Working out a minibinder against an acid-ringed phenylalanine on a DUF4468 domain protein

The residue that gives this site its character is a phenylalanine on a target helix, offering a greasy aromatic face with acidic side chains close by. A binder here has to satisfy both: oily side chains for the ring, and positive charge for the acids around it. The target is a DUF4468 domain-containing protein from Bacteroidales, and the sequence used may be just one domain of it.

Target sequence: MKKILLLIYMMFPVLVMAQGHKGEVDECAPMKNGKVCYSDDVEIENTSKLEIFNAINAWAKKSYGKDVFLSNVNSNKNKGTIFVSSKVELLLNDTDKTIIKYKMRITCFDNRYTIEASDIVYQYDPLNDKKYKTYKAEDVIANNGDSNTIALIKDPKLFCNATFFFVENLFADVFDAAQNAESE

The binder was a 69-residue minibinder built from three helices.

Starting binder sequence: SAHDFQKVVRALSDEAFQNPTEATERKIDDYIEFLEGEEEKANPKDAELIRRLIFLLKIAKEWLIEARQ

This is the structural model for those sequences.
Amino acid sequence: MKKILLLIYMMFPVLVMAQGHKGEVDECAPMKNGKVCYSDDVEIENTSKLEIFNAINAWAKKSYGKDVFLSNVNSNKNKGTIFVSSKVELLLNDTDKTIIKYKMRITCFDNRYTIEASDIVYQYDPLNDKKYKTYKAEDVIANNGDSNTIALIKDPKLFCNATFFFVENLFADVFDAAQNAESE
Amino acid sequence: SAHDFQKVVRALSDEAFQNPTEATERKIDDYIEFLEGEEEKANPKDAELIRRLIFLLKIAKEWLIEARQ
């Protein structure tokens, strides 16, 4: 498991594409019922609901449960649900950052779990003067905000890309935890 | 499975942050091309995950290019 996957070094400068931007925008801010919602439905072979729940719950408690001002974990063993509320710093680029608040819900089943990250909010200082404003992700990365509300957001793409990257890596961490529930 | 691709993608994105070189960029480009081929062969669920992995690598590549200047 600690083996580094081999990479193909066969290179052509095949194409420095001036990117096709059409699919990237659609992929960046997935929507559910008018709200930004990242989701996945994941299979874990030969692993019971309880085994998946215990593994993910242990990971969540370790990852989030130590500082109640920054995050909170609420789990229900009987329902197989794990709910996370969290607030972290998110780098937008080399020089800019935002606070991201989000909620994550995990529901465990035999051989499967579902995961959602939603209720995403940015606390951002657009003028770098310590005056933070609150922005809903729907307004910034799904373009639902009026021009006055988001007038100081110069590059919503930075928020969208950084959020996507953050959430996909978070989902990968959950998968790794669930996979550790597999017995050999 | 498509989750095996996820592990490679994470390793490549980590390399992009640690060592933002032209060699790393070429590795990313090569793996994107590989994933595009796998996307075409995959069932709809696996293809959706592969598309997300491709987009993640494109983001990492943008950041790598900015970091080199």
């Amino acid at each position: 498991m600690k083996k580094i996957l081999l990479l193909i070094y066969m290179m052509f400068p095949v194409l420095v594409m001036a990117q096709g931007h059409k699919g990237e925008v659609d992929e960046c801010a997935p929507m559910k019922n008018g709200k930004v919602c990242y989701s996945d439905d994941v299979e874990i072979e030969n692993t019971s609901k309880l085994e998946i729940f215990n593994a993910i719950n242990a990971w969540a408690k370790k990852s989030y449960g130590k500082d109640v001002f920054l995050s909170n974990v609420n789990s229900n063993k009987n329902k197989g649900t794990i709910f996370v509320s969290s607030k972290v710093e998110l780098l937008l680029n080399d020089t800019d950052k935002t606070i991201i608040k989000y909620k994550m819900r995990i529901t465990c089943f035999d051989n499967r779990y579902t995961i959602e990250a939603s209720d995403i909010v940015y606390q951002y200082d657009p003028l770098n003067d310590k005056k933070y404003k609150t922005y809903k992700a729907e307004d910034v990365i799904a373009n639902n905000g009026d021009s006055n509300t988001i007038a100081l957001i110069k590059d919503p793409k930075l928020f969208c890309n950084a959020t996507f990257f953050f959430v996909e890596n978070l989902f990968a961490d959950v998968f790794d935890a669930a996979q550790n529930a597999e017995s050999e | 499975s498509a989750h095996d691709f996820q592990k490679v993608v994470r390793a490549l994105s980590d390399e992009a942050f640690q060592n933002p070189t032209e060699a790393t960029e070429r590795k990313i480009d090569d793996y994107i091309e590989f994933l595009e081929g796998e996307e075409e062969k995959a069932n709809p669920k696996d293809a959706e995950l592969i598309r997300r992995l491709i987009f993640l690598l494109k983001i990492a590549k943008e950041w790598l290019i900015e970091a080199r200047q």

Everything below, structures and outcomes alike, was computed; nothing was measured at the bench.

The central phenylalanine is target Phe165. Around it lay target Phe164, Asn161, Ala162 and Glu168, with Asn169, Ala172, Asp173 and Asp176 further along the helical surface, and a strand carrying Asp40, Asp41 and Glu43 to one side. The binder met this surface with its first and third helices. In the starting model, binder Ser13, Phe17, Leu56, Ile59 and Trp63 all lay against Phe165. Binder Arg10 paired with Asp173 and Asp176, Arg52 with Asp40 and Glu168, and Lys45 with Glu43. Each step below changed one binder residue in the best design so far, called the reference.

Step 1 was Phe55→Pro, in the binder's third helix. It was predicted to rank far lower, so the reference stayed as it was. Phe55 had rested against target Glu24, Glu27, Cys28 and Phe164, a mostly loop-side pocket next to the central ring. With proline there, the model no longer settled on a dependable placement, so no new contacts can be read. Proline fits poorly inside a helix, and a disturbed third helix is the likely reason, since that helix carries much of the interface.

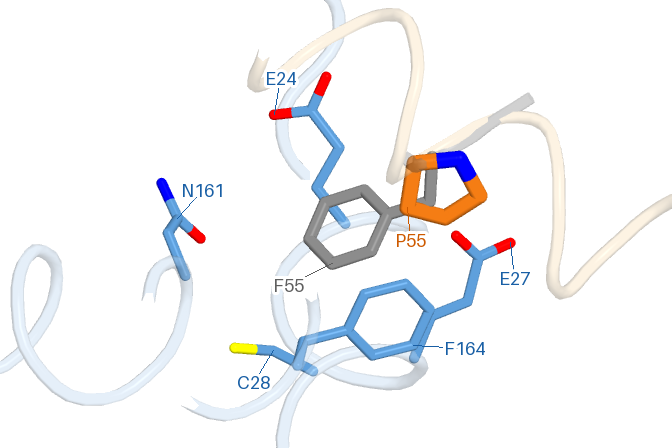
Close-up of Phe55→Pro laid onto the earlier pose, with the old side chain in gray, the new one in orange and target residues Glu24, Glu27, Cys28, Asn161 and Phe164 in blue. Dashes in these pictures mark polar contacts in a single prediction; the discussion ignores those that don't recur across predictions.

Step 2 was Leu53→Met, also in the third helix. The predicted rank was essentially unchanged, and the reference was kept. Neither leucine nor methionine had a steady contact with the target at this position. The modelled pose did shift a little: binder Lys7 lost its hydrogen bond to target Gln179, and binder Lys45 lost its packing against Asp41. Swapping one flexible oily side chain for another away from the target probably matters little.

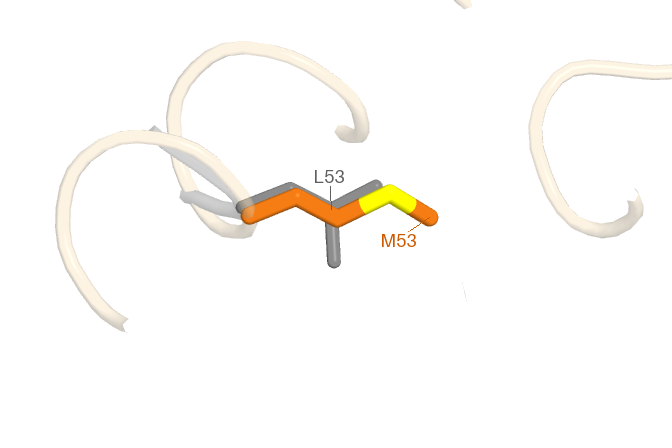
Close-up of Leu53→Met, where no target residue is close enough to be drawn.

Step 3 was Glu62→Met, near the end of the third helix. This one ranked far lower by prediction and was not carried forward. Glu62 had made only light contact with target Lys157 and Asn161, and the methionine version gave no trustworthy pose. Methionine cannot offer the negative charge that suits a lysine, which may be part of the story, but such light contacts don't fully explain so large a drop.

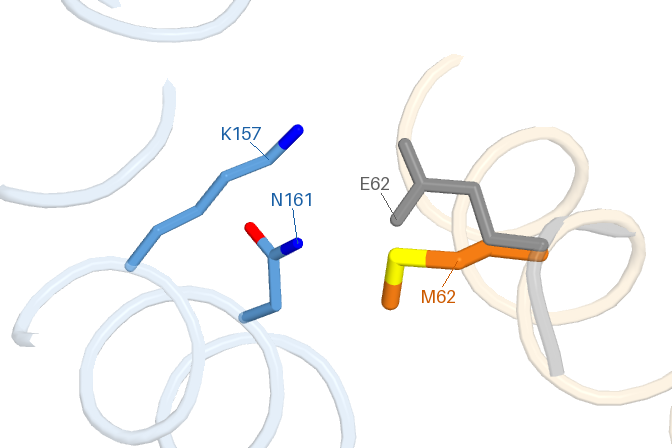
Close-up of Glu62→Met laid onto the earlier pose, with target Lys157 and Asn161.

Step 4 was Arg10→Tyr, in the first helix. The change ranked far lower in the predictions, leaving the reference in place. Arg10 had been one of the busiest residues in the interface: a hydrogen bond to target Asn169, packing against Ala172, and salt bridges with Asp173 and Asp176. The tyrosine variant had no reliable placement. Tyrosine is neutral at ordinary pH, so the likeliest loss is the positive charge facing two aspartates.

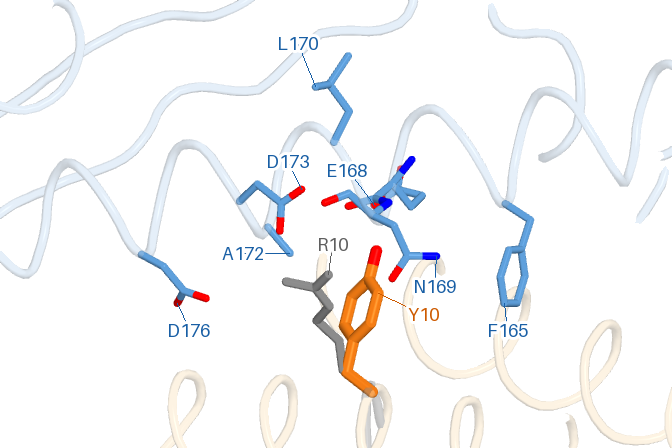
Close-up of Arg10→Tyr laid onto the earlier pose, with target Phe165, Glu168, Asn169, Leu170, Ala172, Asp173 and Asp176.

Step 5 was Glu40→Pro, in the binder's second helix. It was predicted to rank higher, and it became part of the reference. Neither the glutamate nor the proline had a steady contact with the target, though the pose shifted. The contacts therefore don't explain the gain. An effect on the binder's own shape is possible, but nothing here demonstrates it.

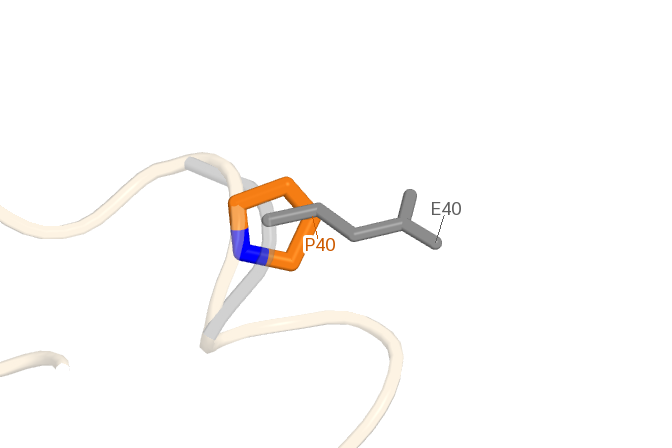
Close-up of Glu40→Pro, where no target residue is close enough to be drawn.

Step 6, built on that proline-bearing reference, was Ser13→Asp in the first helix. Its predicted rank fell far below the reference, which stayed unchanged. Ser13 is a small residue that sat against target Phe165, and the aspartate version left the model without a convincing pose. A plausible reason is that a charged carboxylate is a poor neighbor for an aromatic ring, all the more on a surface already rich in acids.

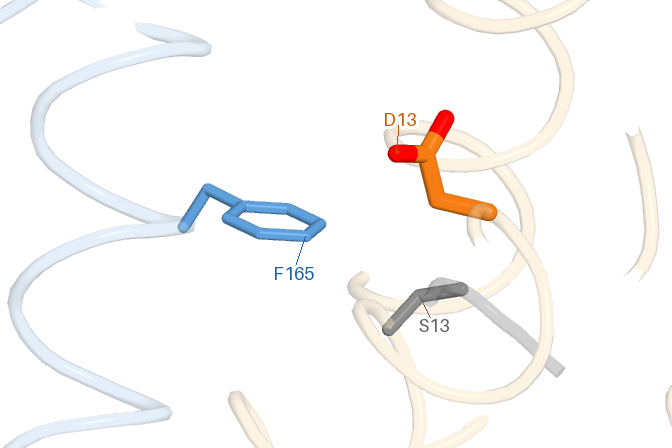
Close-up of Ser13→Asp laid onto the earlier pose, with target Phe165.

Step 7 was Lys7→Ala, one helical turn before Arg10. Again the computed result was far lower, and the lysine was retained. In the reference, Lys7 made only slight contact with target Asp176 and Gln179; with alanine, the placement became uncertain. Alanine removes a positive charge near an aspartate, which fits the direction of the result. Its size is harder to account for from such a modest contact.

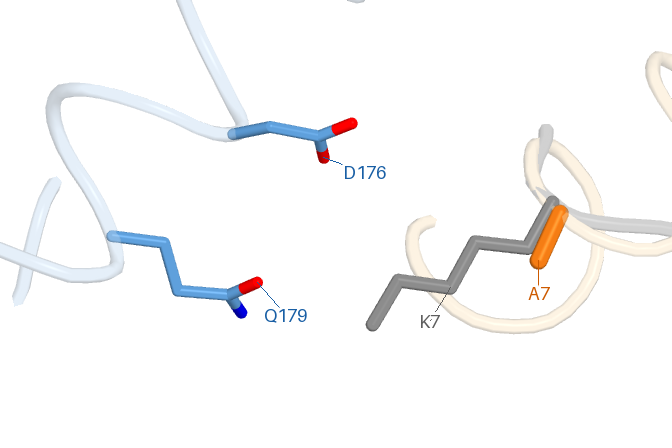
Close-up of Lys7→Ala laid onto the earlier pose, with target Asp176 and Gln179.

Step 8 was Ala60→Lys, in the third helix. The predictions placed it far lower, so Ala60 remained. The alanine had grazed target Phe165, and the lysine variant produced no pose worth trusting. Lysine is much longer and carries a charge, so it probably fits badly where a small, nonpolar residue had sat close to the ring.

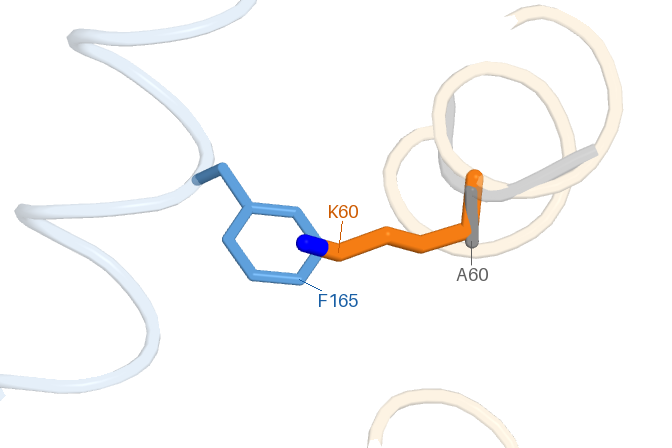
Close-up of Ala60→Lys laid onto the earlier pose, with target Phe165.

Step 9 was Phe55→Leu, at the position where proline had been tried. This change ranked higher by prediction and joined Glu40→Pro in the reference. In the reference of that moment, Phe55 lay against target Glu24, Cys28 and Phe164. Leucine kept Cys28 and Phe164 and touched Glu27 instead of Glu24. It seems that a smaller, flexible oily side chain suits this pocket at least as well as a bulky aromatic one.

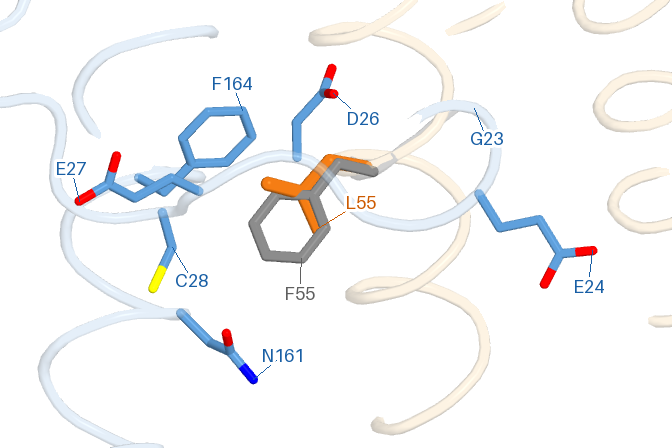
Close-up of Phe55→Leu, with target Gly23, Glu24, Asp26, Glu27, Cys28, Asn161 and Phe164.

Step 10 was Leu56→Glu, the next residue along the third helix. It ranked far lower in the modelled comparison and was dropped. Leu56 had packed against both target Phe165 and target Glu168, and no dependable pose survived the change. Glutamate swaps an oily side chain for a negative one beside an aromatic ring and another glutamate, a likely mismatch on both counts.

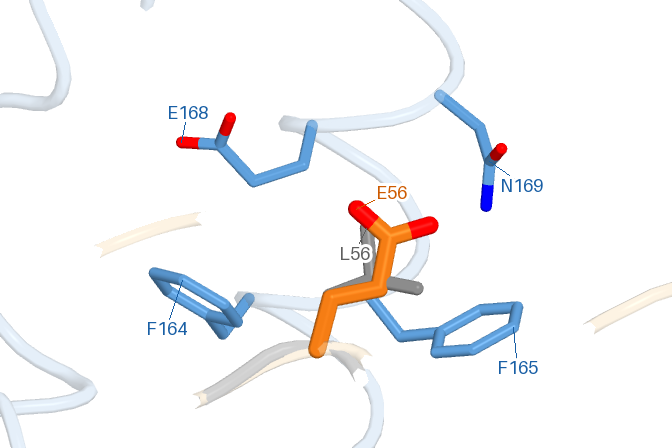
Close-up of Leu56→Glu laid onto the earlier pose, with target Phe164, Phe165, Glu168 and Asn169.

Step 11 was Ser13→Glu. The predicted outcome was far lower, and serine stayed. Once more the contact at stake was the one with target Phe165, and once more the model lost a firm placement. Glutamate is longer than the aspartate tried earlier but has the same negative charge, so charge beside the ring remains a reasonable explanation for both.

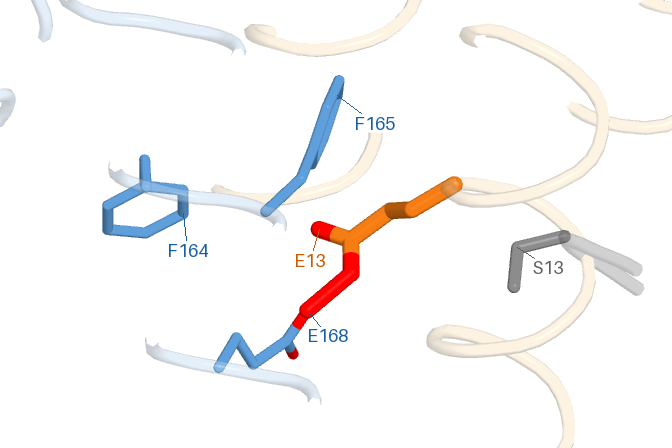
Close-up of Ser13→Glu, with target Phe164, Phe165 and Glu168.

Step 12 was Arg10→Phe. By prediction it ranked far lower, and the arginine was kept. The reference still had Arg10 bonded to target Asn169, resting on Ala172 and paired with Asp173 and Asp176. Phenylalanine yielded no confident arrangement. Like tyrosine, it is aromatic and uncharged, so it cannot replace arginine's attraction to the two aspartates.

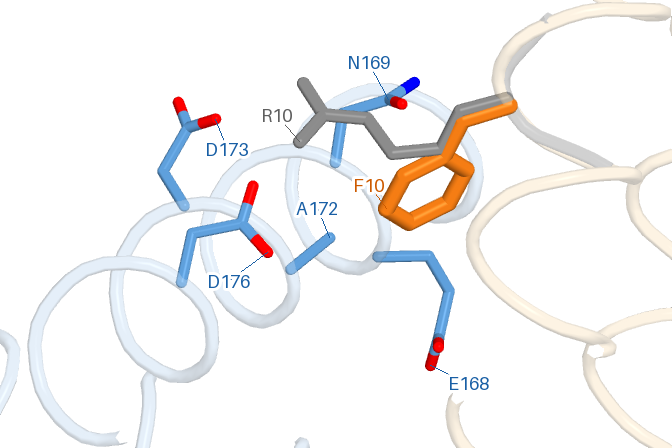
Close-up of Arg10→Phe laid onto the earlier pose, with target Glu168, Asn169, Ala172, Asp173 and Asp176.

Step 13 was Leu55→Val, at the position now holding leucine. It ranked lower in the predictions, by a plain margin rather than a collapse, so leucine stayed. Leucine had reached target Glu27, Cys28 and Phe164; valine kept only Phe164. The pose shifted too: binder Phe17 and Trp63 picked up target Tyr9, binder Glu62 picked up target Phe12, and Trp63 lost Ala162. Valine is shorter than leucine and probably fills the pocket less well, with the new contacts elsewhere failing to make up for it.

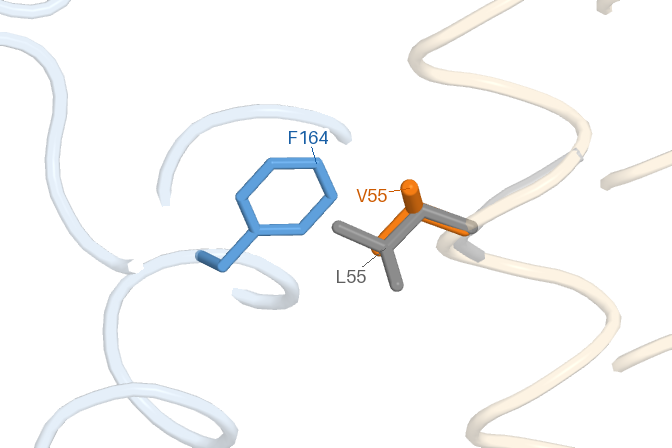
Close-up of Leu55→Val beside target Phe164, with the earlier binder laid onto the new pose.

Step 14 was Leu56→Met. This version was predicted to rank higher and was carried forward, alongside Glu40→Pro and Phe55→Leu. The listed contacts were the same before and after: target Phe165 and Glu168. The gain is therefore not visible in the contacts themselves, though methionine's longer, flexible and still nonpolar side chain may fit the ring a little better.

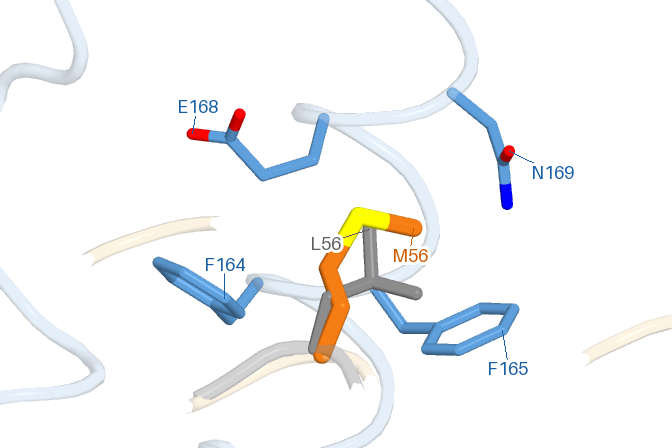
Close-up of Leu56→Met, with target Phe164, Phe165, Glu168 and Asn169.

Step 15 was Lys45→Glu, at the start of the third helix. It came out far lower in the computed ranking, and the lysine was kept. Lys45 had formed a salt bridge with target Asp41, packed against it, and hydrogen-bonded to its backbone. Glutamate held no steady contact, the pose moved, and binder Leu55 lost its touch on target Glu27. Reversing the charge opposite an aspartate most likely turned attraction into repulsion.

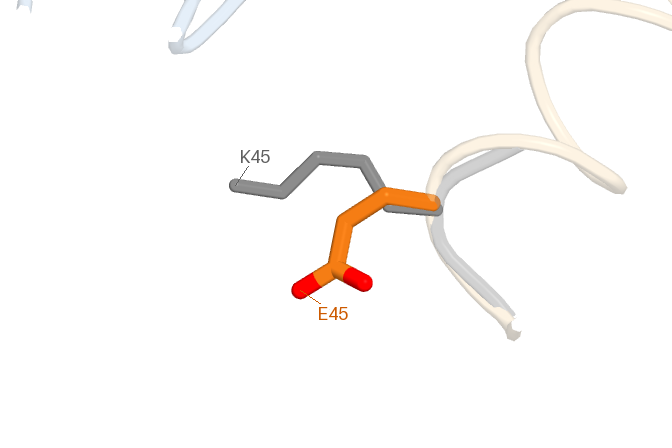
Close-up of Lys45→Glu, with the earlier binder laid onto the new pose and no target residue close enough to be drawn.

Step 16 was Arg10→Tyr again, now with the three accepted changes in place. The predicted rank was far lower, just as it had been in the earlier background, and the reference did not move. Arg10 still held target Asn169, Ala172, Asp173 and Asp176, and tyrosine again gave no settled pose. The missing positive charge remains the simplest explanation.

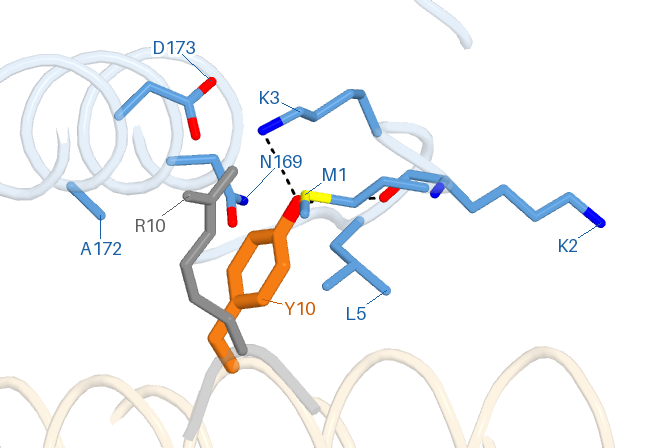
Close-up of Arg10→Tyr, with target Met1, Lys2, Lys3, Leu5, Asn169, Ala172 and Asp173.

The best design overall was therefore the start plus Glu40→Pro + Phe55→Leu + Leu56→Met, predicted to rank far higher than the starting binder.

Final binder sequence: SAHDFQKVVRALSDEAFQNPTEATERKIDDYIEFLEGEEPKANPKDAELIRRLILMLKIAKEWLIEARQ

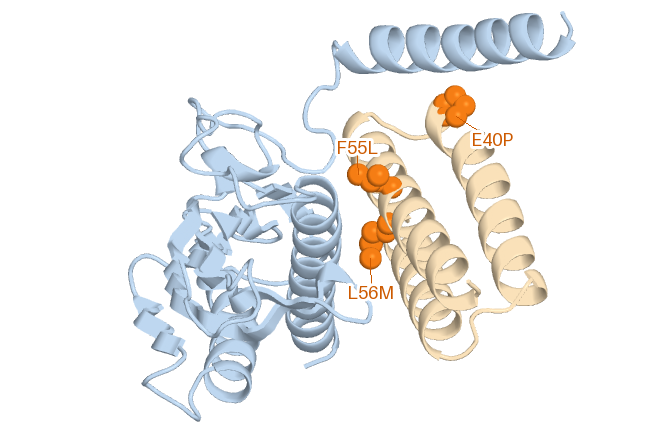
The whole final complex, with the target in pale blue, the binder in pale orange and the side chains that differ from the start as orange spheres.

What does this target want from a binder? The predictions favor positive charge facing its acids. Arginine at binder position 10 looked hard to replace, since both aromatic substitutes fell far behind, and lysine at 45 suited target Asp41 where glutamate did not. Lysine at 7 also looked worth keeping, though its contacts were too slight to say why.

Around Phe164 and Phe165, the predictions favor nonpolar side chains of the right size. At 55, leucine outranked phenylalanine and valine ranked below leucine, while proline fared badly. At 56, methionine edged past leucine as the choice to keep, and glutamate was a poor fit. Small residues at 13 and 60 are best left small: acids at 13 and lysine at 60 all ranked far lower. Glutamate at 62, modelled with a hydrogen bond to target Asn161 in the final design, was better kept than changed to methionine.

Some doubt remains. The benefit of proline at 40 has no explanation in the contacts, and binder Glu48 still sits near target Asp40, a like-charge pairing that was never varied. Binder Arg52, Ile59 and Trp63 also appear to carry much of the interface, but they were not tested, so their importance is inferred from the modelled contacts alone.